Fitting a helical minibinder to a MarR family regulator

The chemical problem at this site is that oily and charged side chains lie close together. Leucines, methionines and aromatic rings share a mostly helical surface with arginines and carboxylates, so a binder has to cover the first group without stranding the second. The target is a DNA-binding MarR family transcriptional regulator from Actinomycetes, and the binder is a 63-residue miniprotein with two helices at the interface.

Target sequence: MERTNVVRELNRATFVLVSEAQRGMAKAFDAPRVGVLRMVADGPLRPSEIGERLDMAPSSVTRHVQALEDAGHVTVEADPFDARTCLVEVTEDGTEELDRLESLGLAAFEQVVADWDADDLVTLTRLLARLTRDWAERGTAARRPARPGKAPRWRFRPREQPAHQPAGQPHEHEGKP

Starting binder: SIIEAMIAFNRLLIAFTDWQLDILENSEDADDESTQNKILQLRVFKYFPERMVESLEKKLAKQ

Computed backbone of the complex, before any changes:
């Protein structure tokens, strides 16, 4: 098989895999709502803080917080230091829901590969790690053009470095292991 | 191991999602409501594999 055809098939398989993971999550639960729940899992937050961290409109934050409260996954209490604001805090049930989602993901992955050879799992792990690294380096090497139209809130396009700076890119900063 | 395979998978999800976000955030349509909704969905999606990697790395550290 020609190298070009193999690369095309790998590209398609990778895209399908990622898209199916994203779609499965969106189908199983409301991703923005789970995002709100995850934000408060590490400690109580005001709705404005949730909105800032998720870049979510205030009306959308309110809607998802209300749905989470109705489901028993968060509580909304007056801020003891400012009664005009409130704190959204995860409940024990909310924590269990996040744990359930994680456990379902691990169990599903384990089931998918249940009959795989150990050597194949090791090889896949190595090759996925390599692909991920090379993919991230391609993204960080690409320059971001300045956004036209609106007043830029960000710097203009970086001359180099690129994209080595996006949050979460691992190797260009030893910030967190 | 299965945990290591799942870490690698979730790191791929993060990297691919970051690539999608970069495209959308730099597009001429970036300020469209539909584009902003997609950006939000991808940002929220990304928290899940990020948290999964943290949890699984903790499990590996415990043995």
């Amino acid at each position: 098989m020609e190298r070009t055809n193999v690369v095309r098939e790998l590209n398609r398989a990778t895209f399908v895999l990622v898209s199916e993971a994203q779609r499965g999550m969106a189908k199983a639960f409301d991703a923005p709502r789970v995002g709100v729940l995850r934000m408060v899992a590490d400690g109580p937050l005001r709705p404005s803080e949730i909105g800032e961290r998720l870049d979510m409109a205030p009306s959308s934050v309110t809607r998802h917080v209300q749905a989470l409260e109705d489901a028993g996954h968060v509580t909304v209490e007056a801020d003891p230091f400012d009664a005009r604001t409130c704190l959204v805090e995860v409940t024990e049930d909310g924590t269990e829901e996040l744990d359930r989602l994680e456990s379902l993901g691990l169990a599903a992955f384990e089931q998918v590969v249940a009959d795989w050879d150990a050597d194949d799992l090791v090889t896949l792990t190595r090759l996925l790690a390599r692909l991920t690294r090379d993919w991230a380096e391609r993204g960080t090497a690409a320059r971001r053009p300045a956004r036209p139209g609106k007043a830029p809130r960000w710097r203009f396009r970086p001359r180099e470095q690129p994209a080595h700076q996006p949050a979460g890119q691992p190797h260009e900063h030893e910030g967190k292991p | 191991s299965i945990i290591e395979a799942m870490i690698a998978f979730n790191r791929l999800l993060i990297a691919f999602t970051d690539w999608q976000l970069d495209i959308l955030e730099n597009s001429e349509d970036a300020d469209d409501e539909s584009t902003q909704n997609k950006i939000l969905q991808l940002r929220v999606f990304k928290y899940f594999p990020e948290r999964m990697v943290e949890s699984l790395e903790k499990k590996l550290a415990k043995q």

All structures and binding effects here come from evaluating computer models, not from measurement. Each design is made from, and compared with, the best one so far, which I call the reference. Substitutions are always in the binder.

The first design is F45Q, in the second helix, where the phenylalanine rests against the target's Q22 and M25. It is expected to bind about as well as the start, which remains the reference. The glutamine hydrogen bonds to the backbone of Q22, and binder D22 picks up a salt bridge to target R143. These polar contacts may offset the lost ring packing.

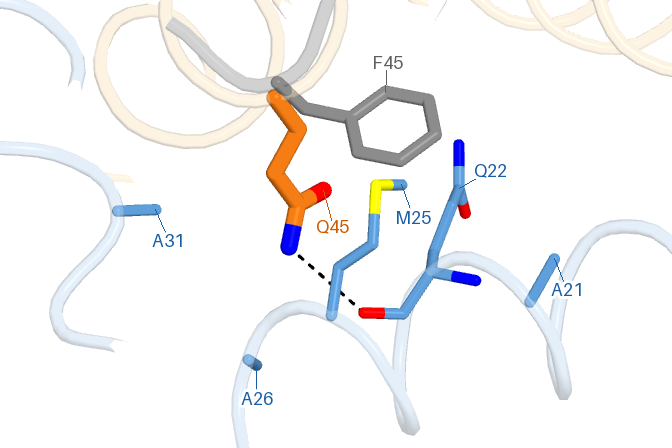
F45Q near target Q22 and M25, with the old side chain gray, the new one orange and target residues blue. Here and below, any dashes link polar atoms that lie close in one sampled model; the discussion ignores those that don't recur across predictions.

D31E lengthens a loop aspartate that has no lasting contact with the target. Predicted binding is essentially unchanged. The glutamate reaches target W154, but a contact from a loop to the target's probably mobile tail seems to be worth little.

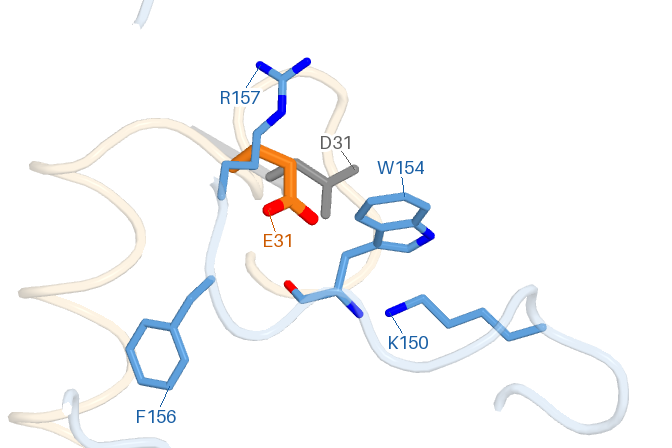
D31E with target K150, W154, F156 and R157.

F16L removes a first-helix ring that sits against target F15, V18 and W135. This design is expected to be neither a stronger nor a weaker binder. Leucine keeps those partners, though the binder shifts, gaining a contact with target F29 and losing those with E110 and M39. An aliphatic side chain apparently serves here.

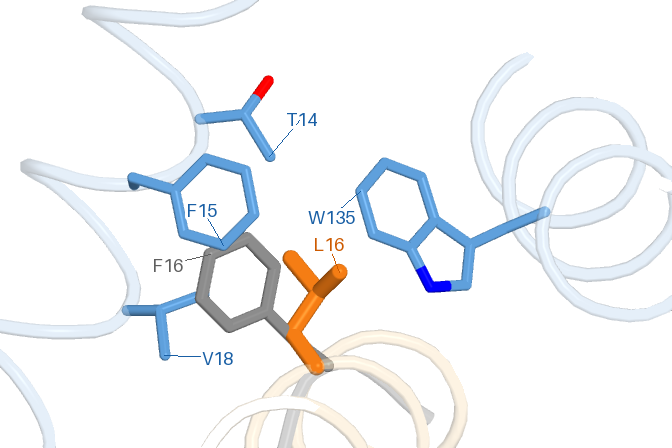
F16L among target T14, F15, V18 and W135.

F16V+R51K shrinks the same ring further and replaces a second-helix arginine that lies against target R38, positive charge beside positive charge. The prediction is again level with the reference. Valine still meets F15, V18 and W135, while the lysine only grazes target D42 and E102. Relief of repulsion could be balancing lost packing, but the pair does not separate these effects.

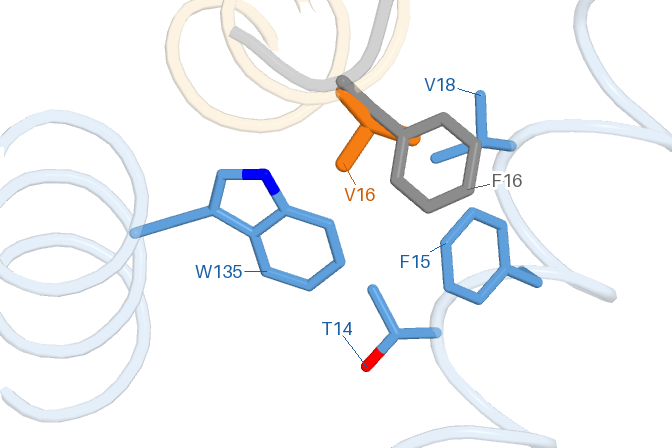
F16V, from F16V+R51K, beside target F15, V18 and W135.

In R11D+Y47F, the first-helix arginine only brushes target T132, and the second-helix tyrosine lies on target M39. The result is expected to be a stronger binder and becomes the reference. D11 stays as peripheral as the arginine was, F47 packs against target R38, and the bridge from binder D22 to target R143 appears. Dropping the hydroxyl may let the ring settle along the arginine, or the charge reversal may suit the basic stretch of target around R143. Neither substitution can be credited alone.

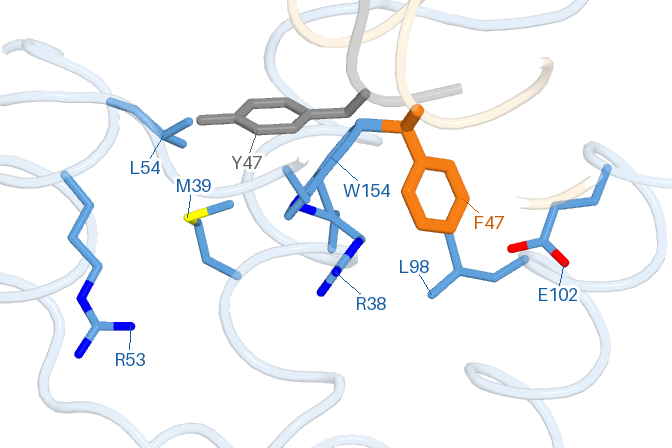
Y47F, from R11D+Y47F, near target R38, M39 and L54.

A5V enlarges a first-helix alanine that touches target F109 and hydrogen bonds through its backbone to T125. No real change in binding is predicted, so the alanine stays. Valine preserves both interactions and adds packing on T125, which suggests there is room for it but little to gain.

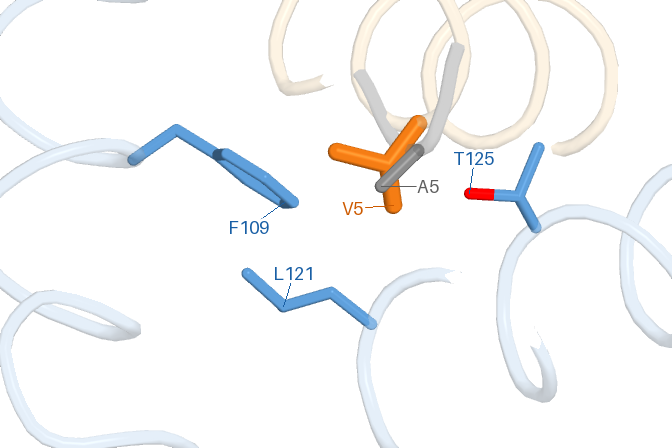
A5V with target F109, L121 and T125.

Near the N terminus, I3L exchanges an isoleucine that makes no consistent target contact. The design is expected to be an equivalent binder. Leucine makes none either, and the tie is unsurprising for a conservative swap outside the interface.

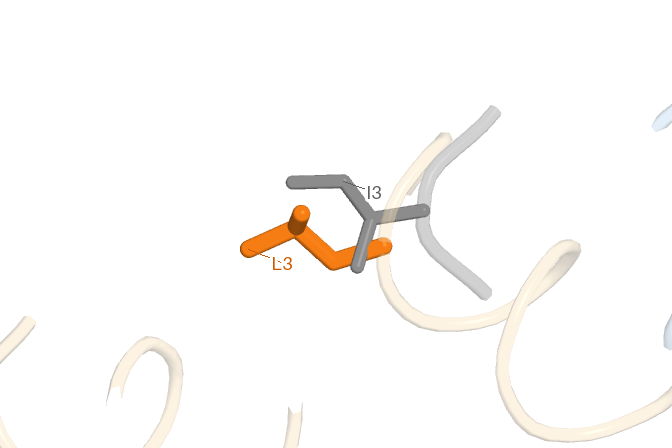
I3L, with no target residue near enough to draw.

I14Y puts an aromatic ring at another first-helix position with no steady partner on the target. This one is expected to be a weaker binder, and I14 is retained. The tyrosine finds no regular partner either, so the contacts do not explain the loss.

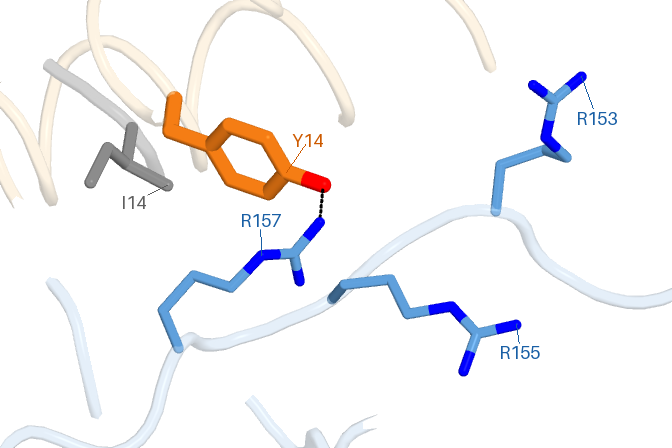
I14Y with target R153, R155 and R157.

F16I places a beta-branched side chain where the ring meets target F15, V18 and W135. Modelled binding holds about steady. Isoleucine keeps the same neighbors, and binder R51 is no longer close to target R38. Like leucine, it seems to supply enough nonpolar surface, without offering a reason to replace the phenylalanine.

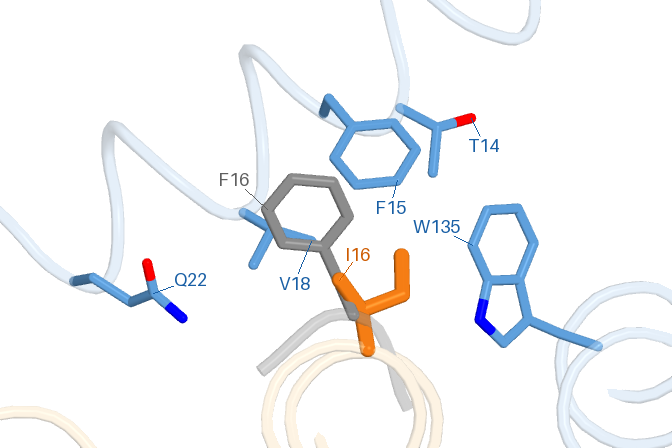
F16I near target F15, V18, Q22 and W135.

V44I adds one carbon to a second-helix valine nestled against target F29, A31 and V34. A weaker binder is expected, and the valine stays. Isoleucine keeps A31 but trades F29 and V34 for P32 and G35. My reading is that the longer side chain cannot sit in the same hollow and rides toward its edge.

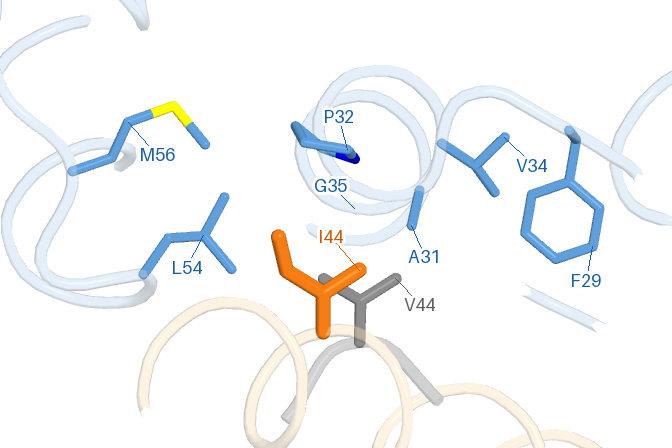
V44I with target F29, A31, P32, V34 and G35.

E4P comes at the start of the first helix, where the glutamate just skims target T125. The design is expected to be a stronger binder, and it takes over as the reference. Proline is equally marginal to T125, while the binder repositions and its D22 loses the bridge to target R143. No new contact accounts for the gain. Proline is often comfortable in a helix's first turn, so it may steady the end that approaches the target.

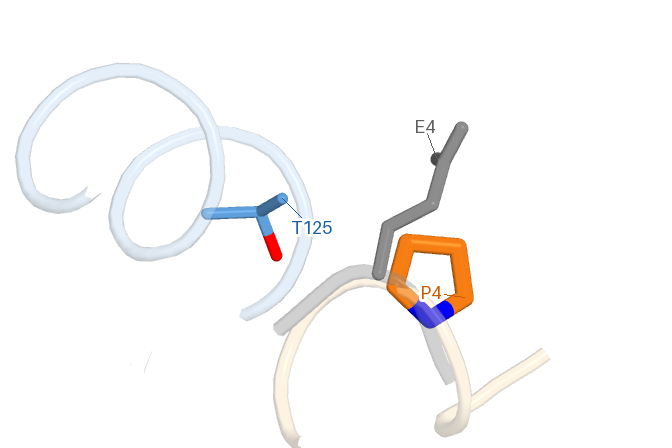
E4P beside target T125.

A8E+E50I changes a first-helix alanine lying on target T125 and a second-helix glutamate with no stable target contact. Together they are expected to give a weaker binder, and neither is kept. E8 spreads over T125, L128 and A129, while I50 remains unengaged. The binder moves, separating its L12 from target L131 and its L40 from target M56. A carboxylate wedged against a largely nonpolar surface is a plausible cause, although E50I may contribute.

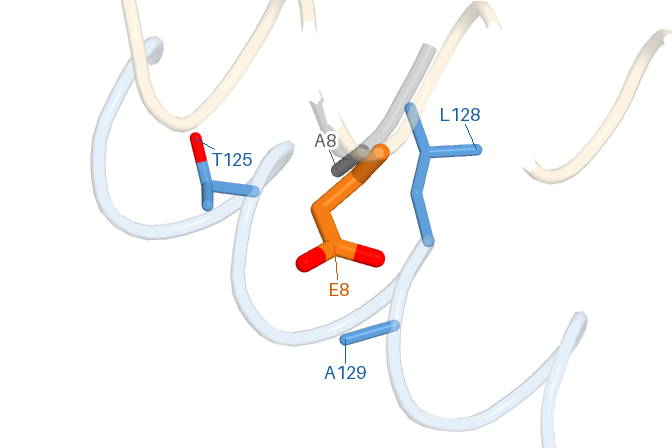
A8E, from A8E+E50I, against target T125, L128 and A129.

F48L trims a second-helix ring surrounded by target M25, F29, V34 and L101. This is expected to be a stronger binder, so it is the new reference. Leucine retains only F29 and L101, and the binder resettles. Its L12 now packs on target T132, its F45 on A26, and its D22 pairs with R143 again, while contacts from its L13 to V18, L42 to Q22 and F45 to A21 disappear. The ring may have been bulky enough to prop the helices away from a better overall fit.

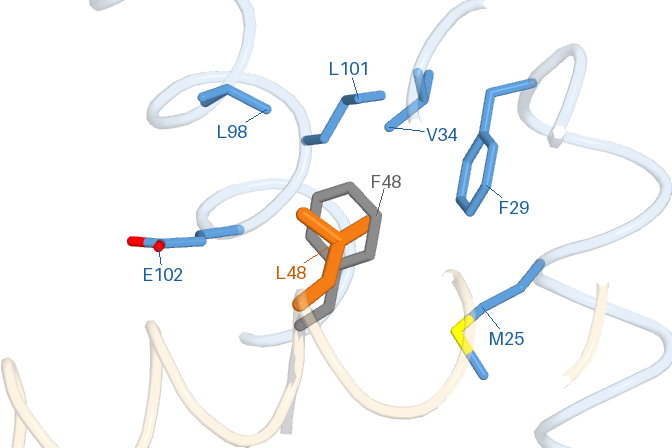
F48L among target M25, F29, V34 and L101.

V44A cuts back the valine that fits against target F29, A31 and V34. The expectation is a weaker binder, and the reference stands. Alanine touches only A31 and P32, and binder L40 and Q41 lose target L54 and A31, despite a new salt bridge from binder R43 to target D55. Both the larger and the smaller replacement give up F29 and V34, which suggests that valine is the size this hollow takes.

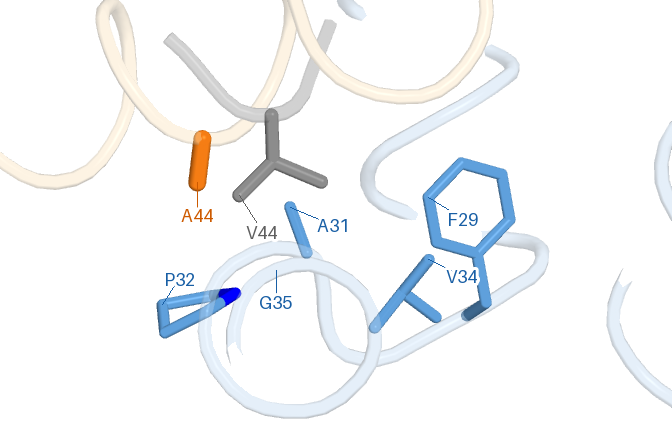
V44A near target F29, A31, P32 and V34.

A15P sits midway along the first helix, where alanine lightly touches target T132 and W135. It is expected to be a weaker binder and is set aside. Proline packs more closely on both, but binder L12 loses its packing and backbone hydrogen bond to T132, and the D22 bridge to target R143 goes. Unlike position 4, this position probably needs its backbone NH to hold the helix in shape, and proline has none.

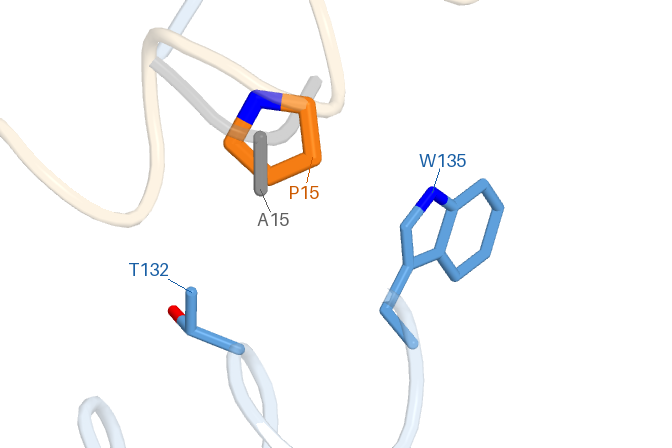
A15P beside target T132 and W135.

S55E introduces a charge late in the second helix, at a serine with no persistent target contact. The design is expected to be a much weaker binder, so the serine remains. The glutamate just reaches target E102 and the binder shifts, with its L12 losing target L131 and the hydrogen bond to T132, and its V44 losing F29. Repulsion between the carboxylates is a likely cause, particularly as binder R51 pairs with E102 in the reference. A new bridge from binder R43 to target D55 does not make up the difference.

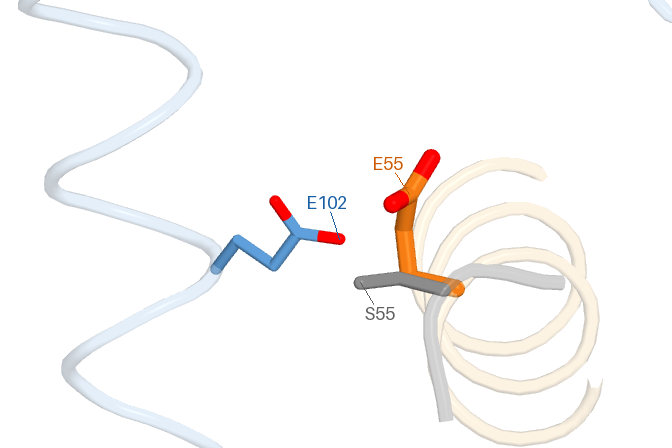
S55E next to target E102.

I23M replaces a first-helix isoleucine that does not reliably touch the target. Expected binding is much the same, and the substitution is not adopted. The binder's placement changes, but methionine also lacks a steady partner, consistent with a position that contributes little directly.

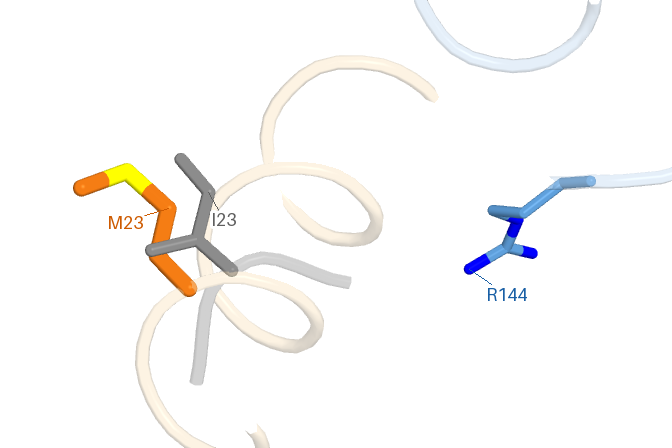
I23M with target R144.

F16V+R51K is now applied to the current reference. Here F16 contacts target T14, F15, V18 and W135, while R51 lies on target L98 and E102 and forms salt bridges to D99 and E102. This time the pair is expected to make a far weaker binder, and it is dropped. Valine loses T14, and the lysine turns to target R38 and D42, bridging to the latter. The binder shifts, and its L40 and Q41 lose their hold on target P32, L54 and A31. The arginine has acquired a job it lacked at the start, which may explain why a once neutral pair is now costly, though the valine could share the blame.

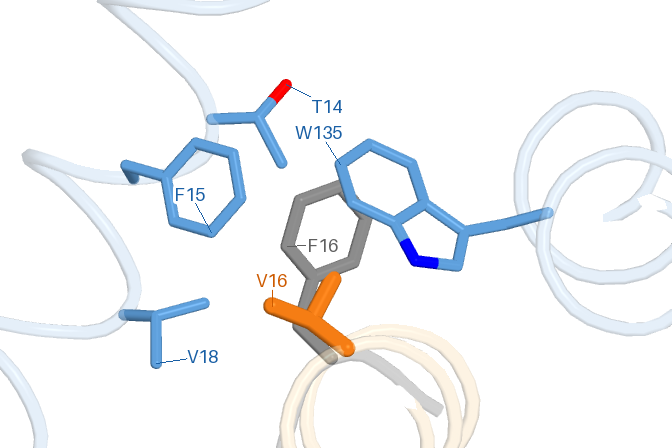
F16V, from F16V+R51K, with target T14, F15, V18 and W135.

Q36F replaces a second-helix glutamine that hydrogen bonds to target D55. It is expected to be a comparable binder, leaving the reference in place. The ring packs on D55 and W154, while binder L12 loses packing on target L131 and T132. The new surface seems only to repay what is given up.

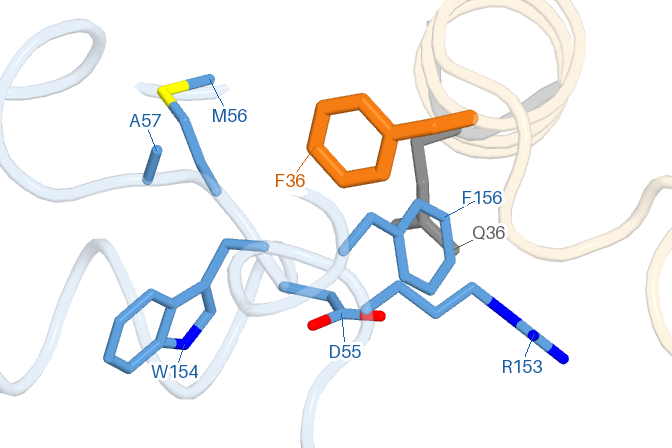
Q36F near target D55, M56 and W154.

The best design overall carries E4P+R11D+Y47F+F48L. It is expected to be a much stronger binder than the start, and its interface is modelled with confidence.

Final binder: SIIPAMIAFNDLLIAFTDWQLDILENSEDADDESTQNKILQLRVFKFLPERMVESLEKKLAKQ

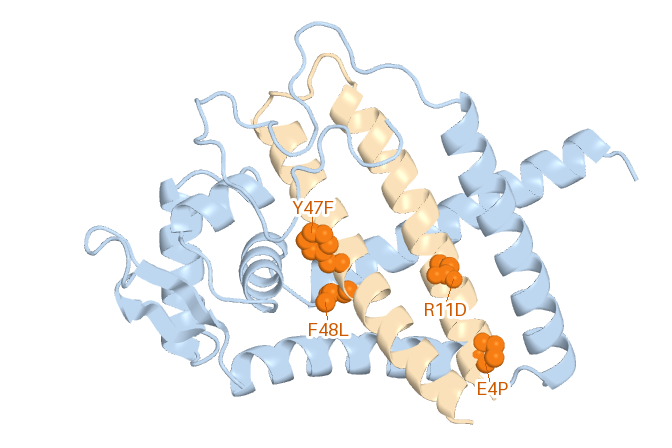
The final complex, with the target pale blue, the binder pale orange and side chains that differ from the start as orange spheres.

The predictions favor a binder with two well-seated nonpolar faces. On the first helix, I2, A5, M6 and F9 gather around target F109, A8 and L12 cover the stretch from T125 to T132, and F16 and W19 meet F15 and W135. Binder T17 and Q20 supply hydrogen bonds to target Q22. Position 16 accepted leucine or isoleucine in earlier references, though neither was an improvement.

On the second helix, fit appears to matter more than bulk. The models prefer valine at 44 against target F29, A31 and V34, and leucine at 48 against F29 and L101. They support keeping arginine at 51, where it reaches target D99 and E102, and they favor phenylalanine at 47 together with aspartate at 11. Proline is favored at position 4 and disfavored in mid-helix at 15. The other things to avoid are glutamate at 55 beside target E102, resizing V44, tyrosine at 14 and, less certainly, a charge at 8.